The target was the KEOPS complex Pcc1-like subunit from Haloarcula.

Target sequence: MTAPHQTRLTAEYSSADRARAIEQSIRPEINDIEGDRTTARLSRDGQRVELTVAASDLVALRAGINTWLTLRGVAENALVGRK

Starting minibinder: DRLRVKIEIDDLDMSNGRVVRRVAAIRADAITILRQQGYRVRARTVIQPLARPGFARVFHNFIRDPN

The predicted pose of the binder on its target:
Amino acid sequence: MTAPHQTRLTAEYSSADRARAIEQSIRPEINDIEGDRTTARLSRDGQRVELTVAASDLVALRAGINTWLTLRGVAENALVGRK
Amino acid sequence: DRLRVKIEIDDLDMSNGRVVRRVAAIRADAITILRQQGYRVRARTVIQPLARPGFARVFHNFIRDPN
């Protein structure tokens, strides 16, 4: 029996430096997504930041996705919205 | 700086009404969160049927334009 649900969440930025800053802002918070019912892997390829989430059910998956979207938005606001 | 957000969920039993509702809630939550962050969000959902009857892969794609 495998983990029944996994998802791929991506966001693309205007530069690799910006994507790296966003990734570094989110990485310490990855523990808020991971738990007994979820695993998460954060990666960056150039201008693209990617989170893969595997969850035992869609309720847990929904919570993980919402957390990532929120953290991403806060990081973007702190790094770009001021300029 | 143009944000493209993609949520891909694999191996869903879309014959199950609970699954359908929960997949829709993920899309609705994403729209709400992105709009709270000040983005004008366009969303497109694609359902790709799998070989196993009733099962599908679902893509929620979100594109924003800066204000």

All structures and binding outcomes here were predicted by computer, and none was measured.

The first step combined V5K, in the binder's first strand, with V23S, in its first helix, and ranked lower than the starting design. Both valines had only grazed the target. S23 made no steady contact, while K5 lay against the target's R72, where like charges may have repelled.

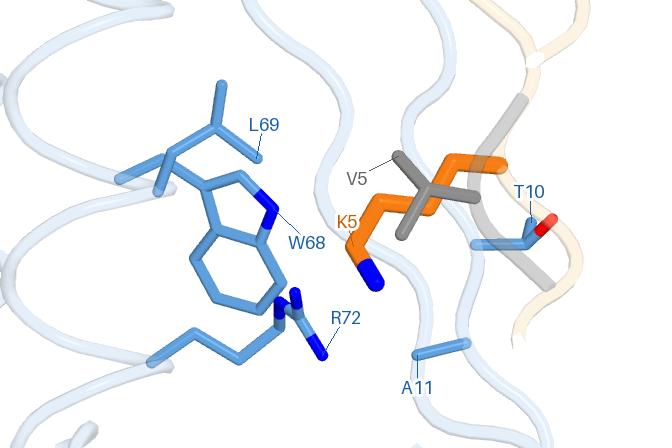
V5K near target T10, L69 and R72, with the old side chain gray, the new one orange and target residues blue. Dashes in these pictures mark polar contacts in a single prediction; some don't hold up in repeat predictions, and the text doesn't count them.

Next came K6E, which left the ranking about where it was. The strand lysine had sat close to the target's positive R8, and glutamate merely brushed R8 and L9. Removing that pairing of like charges apparently mattered little, and the starting design remained the incumbent.

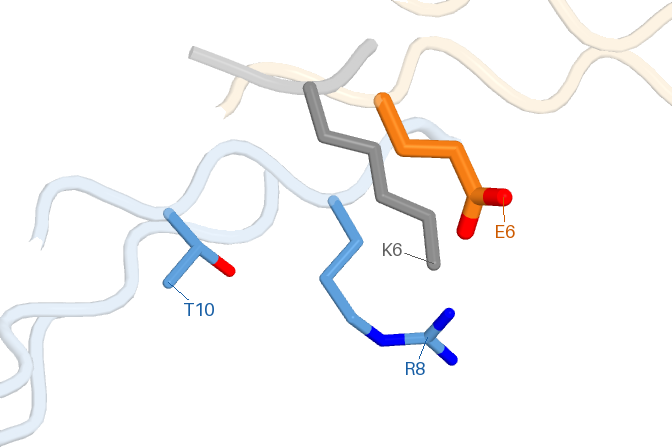
K6E beside target R8 and T10.

E8I with A30V also made no real difference in silico, and neither was kept. Strand position 8 held its hydrogen bond to target T7 through the backbone, which either residue could supply. In the helix, V30 rested more fully on target L69, while binder Q37 lost contact with target G73.

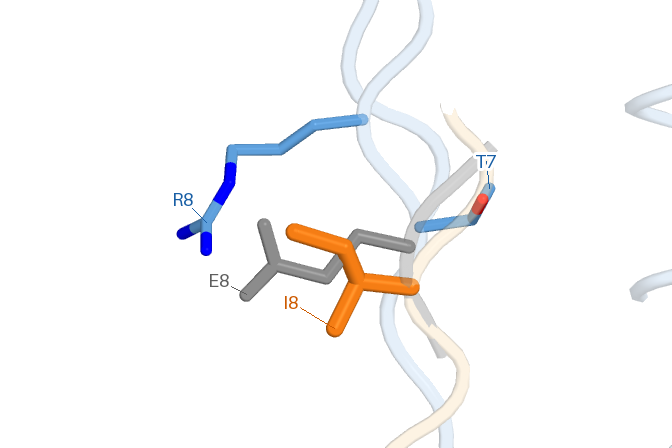
E8I beside target T7 and R8.

Paired with I9E, A30V gave a design predicted to bind worse. The strand's I9 had leaned on target L61, and glutamate now lay against both L58 and L61. Since A30V had been tolerated in the previous pair, a charge among leucines was the likelier cost.

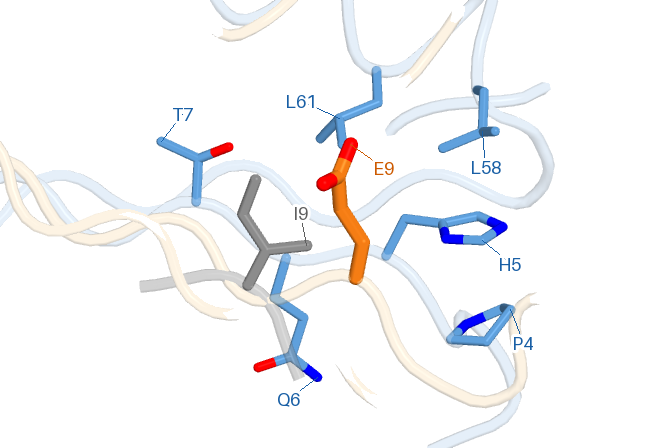
I9E near target L58 and L61.

E8T together with I26E ranked far lower, and the binder could not be placed reliably on the target. The helix residue I26 had rested against target R62. Glutamate might seem a natural partner for arginine, but the result suggested that this spot needed a nonpolar side chain, although E8T could have contributed.

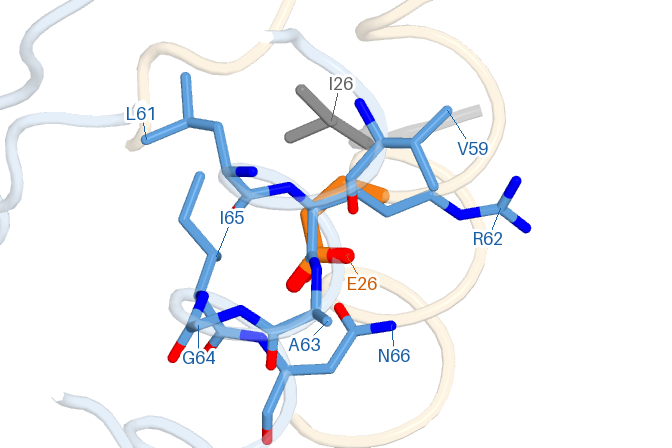
I26E near target L61, R62 and I65, with the variant laid onto the earlier pose.

The strand changes L3E and I9K underperformed in silico. Position 3 gave up its contact with target A11, and position 9 traded target L61 for H5. The binder's D1 also lost its salt bridge to target R18. Both changes put charges where hydrophobic contacts had been, so either could have been responsible.

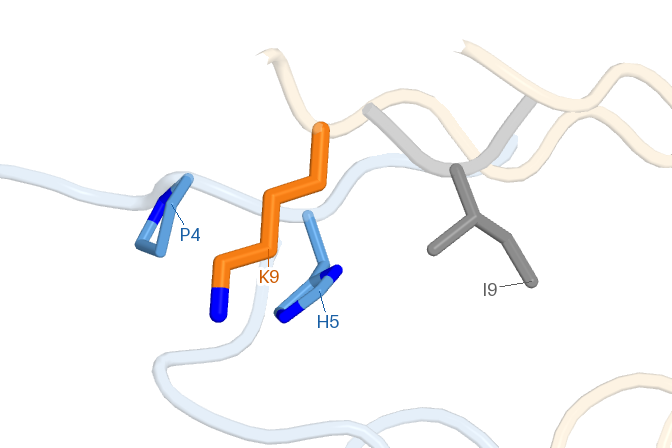
I9K near target P4 and H5, with the old binder laid onto the new pose.

V19A, in the helix, ranked level with the incumbent, which was still the starting design. Alanine scarcely reached target L58, but the binder's V23 and I26 gained contacts with target L58 and L61 respectively, perhaps making up the difference.

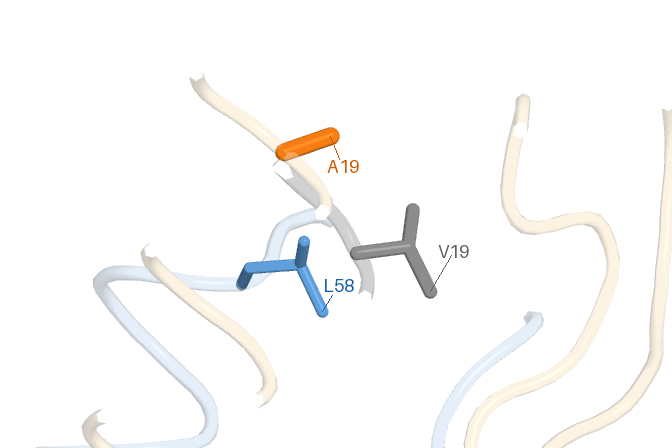
V19A beside target L58.

D1S, at the binder's N-terminus, was predicted to boost binding and became the incumbent. Aspartate had formed hydrogen bonds to target S14 and a salt bridge to R18, whereas serine simply rested against S14. However, binder R4 and D10 gained backbone hydrogen bonds with target E12 and Q6, and binder L3 met target Y13. Better pairing along the strand may have outweighed the local losses.

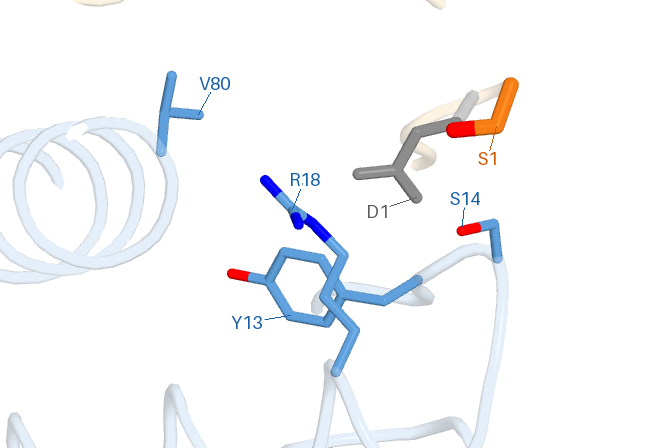
D1S near target Y13, S14 and R18.

I7V and I9M together ranked higher again, and both were carried forward. The pose shifted, with V7 keeping target I65 and exchanging target L9 for T7. The binder's I9 had by now only skimmed target L58 and L61, while the longer, more flexible methionine settled against both, a plausible source of the gain. Strand pairing changed too, as binder R2 replaced R4 opposite target E12.

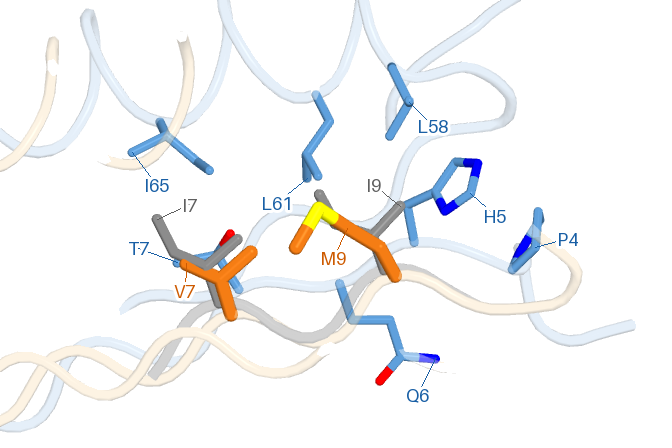
I7V and I9M near target T7, L58, L61 and I65, with the old binder laid onto the new pose.

In the helix, V23A with D29L was predicted to diminish binding. Position 23 stayed at the fringe of target L58. D29 had made a salt bridge to target R62 and a hydrogen bond to N66, and leucine touched both residues but could form neither bond. That loss probably explained the drop.

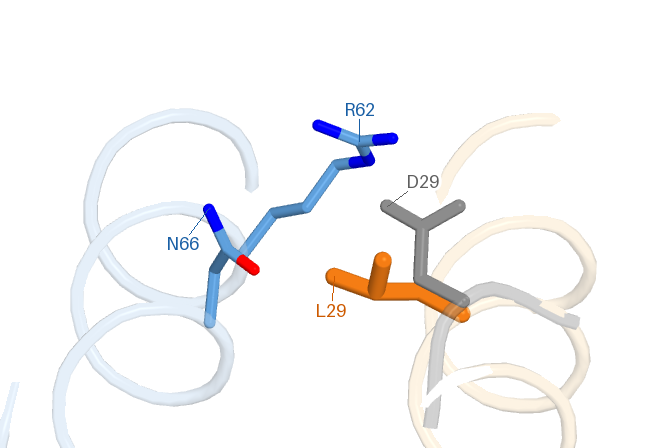
D29L beside target R62 and N66.

S1D with R2E came out about even, so the incumbent stayed. Aspartate recovered the salt bridge to target R18 and a hydrogen bond to the S14 backbone, with no net benefit. Position 2 paired with target E12 through the backbone, and this bond survived the charge reversal.

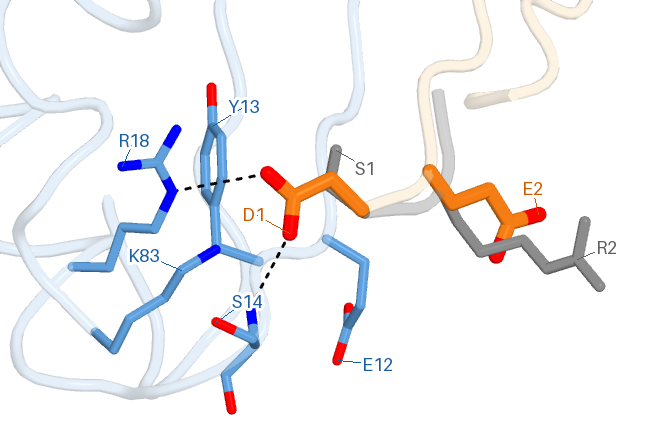
S1D and R2E near target E12, S14 and R18.

When S1D was combined with M9I, the design ranked far lower. Isoleucine still reached target L58 and L61, and also H5, but the neighbouring binder residue D10 lost its backbone bond and packing with target P4. Given the previous step, suspicion fell mainly on M9I, whose branched side chain may have fitted this pose poorly.

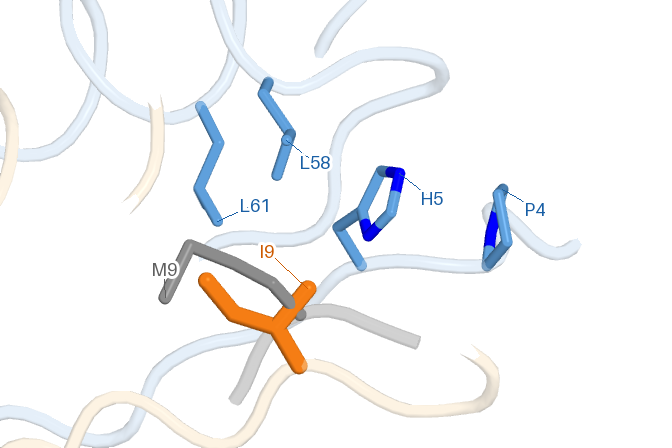
M9I near target P4, H5, L58 and L61.

K6Y left predicted binding essentially unchanged and was not kept. Tyrosine preserved the backbone pairing with target R8 and added a backbone hydrogen bond to T7. As with glutamate earlier, the side chain at this strand position seemed to matter little.

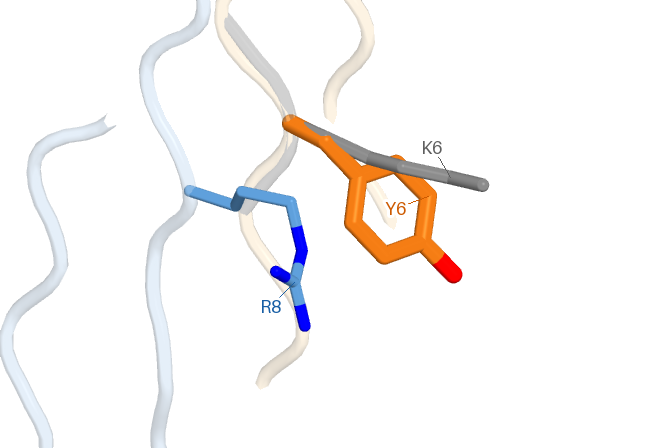
K6Y beside target R8.

V7T with M9H underperformed by a wide margin in silico. Threonine left target T7 and I65 for L9, and histidine lost methionine's close fit against target L58 and L61. The binder's I26 lost both leucines as well. More polar side chains appeared ill suited to this hydrophobic patch, though their effects were not separated.

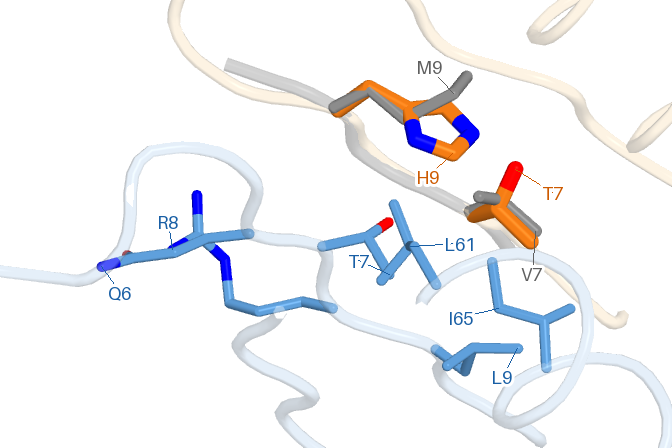
V7T and M9H near target T7, L9, L61 and I65, with the old binder laid onto the new pose.

L3G and D10N outperformed the incumbent in silico and were both adopted. Glycine gave up leucine's packing against target L9, A11 and R72. In the loop after the strand, asparagine kept aspartate's contacts with target P4 and H5 and added a hydrogen bond to the P4 backbone, which its amide could donate. Binder R64 also regained a salt bridge with target E76, while binder Q37 and Y39 lost hydrogen bonds to target R72. Neither change could be credited alone.

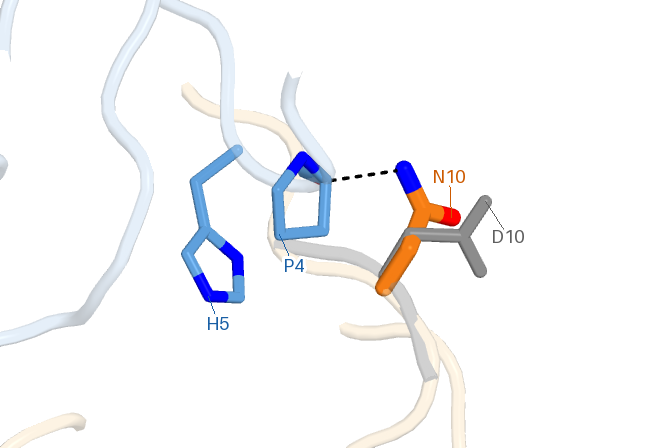
D10N beside target P4 and H5.

The loop changes N10D and L12K were predicted to bind far worse. Aspartate lost the bonds to target P4 and H5, while lysine took over leucine's contact with target L58, bringing a charge to a nonpolar surface. At the strand's other end, binder R2 came unpaired from target E12, hinting that the loop helped to seat the whole strand.

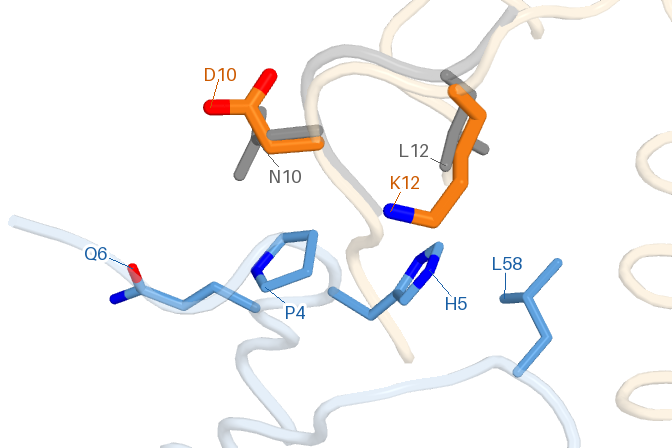
N10D and L12K near target P4, H5 and L58, with the old binder laid onto the new pose.

S1K alone ranked far below the incumbent. Like serine, the terminal lysine lay against target Y13, but it also brought a positive charge close to target R18. Repulsion was the likely penalty, even though an opposite charge here had shown no advantage.

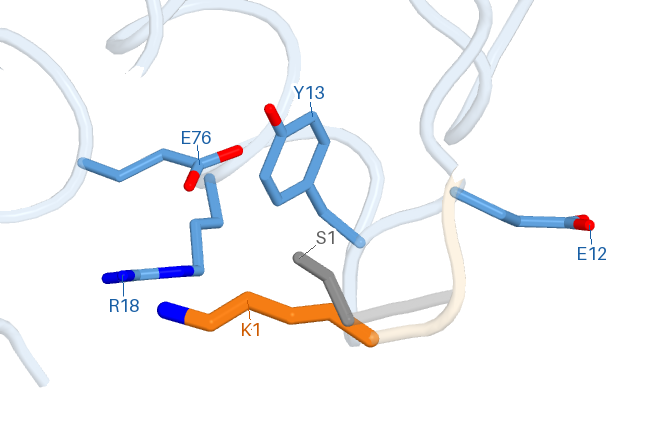
S1K near target Y13 and R18.

L12V with Y39R was predicted to diminish binding sharply, leaving no trustworthy arrangement of the complex. Both residues sat in loops, where L12 had covered target L58 and Y39 had hydrogen bonded to target E76. Without new contacts to inspect, the cause remained unclear.

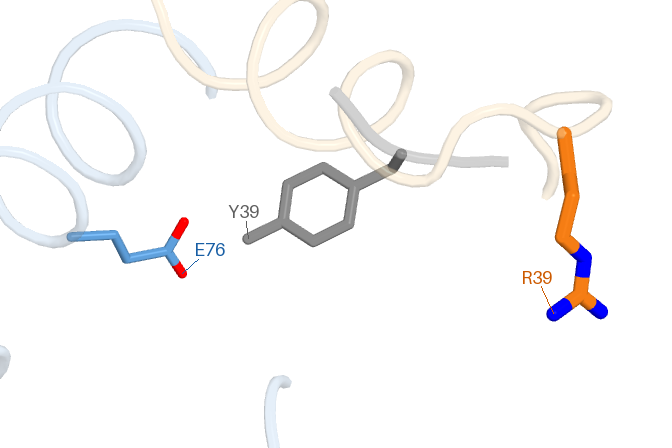
Y39R near target E76, with the variant laid onto the earlier pose.

The best design overall carried D1S, L3G, I7V, I9M and D10N. It ranked far higher than the start, with a confidently predicted interface.

Final sequence: SRGRVKVEMNDLDMSNGRVVRRVAAIRADAITILRQQGYRVRARTVIQPLARPGFARVFHNFIRDPN

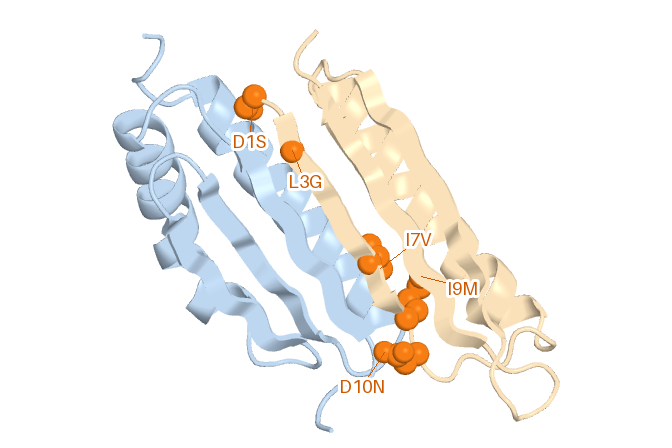
The final complex, with the target pale blue, the binder pale orange and side chains that differ from the start as orange spheres.

The predictions favored a binder strand paired along the target's, using the backbones of binder positions 2, 4, 6, 8 and 10. Side chains at 2, 6 and 8 tolerated change, while asparagine at 10 offered an extra bond to target P4. Nonpolar residues were preferred beside this seam, with binder V7 on target I65, and binder M9, L12 and I26 over target L58 and L61. Along the helix, the favored design kept D29 bonded to target R62 and N66, and I33 and L34 against target L69, while binder Y39 and R64 engaged target E76. A small, neutral serine suited position 1. The predictions argued against lysine near target R18 or R72, a hydrophobic replacement for binder D29, and polar or charged side chains at binder positions 7, 9, 12 and 26, though most of that evidence came from paired changes.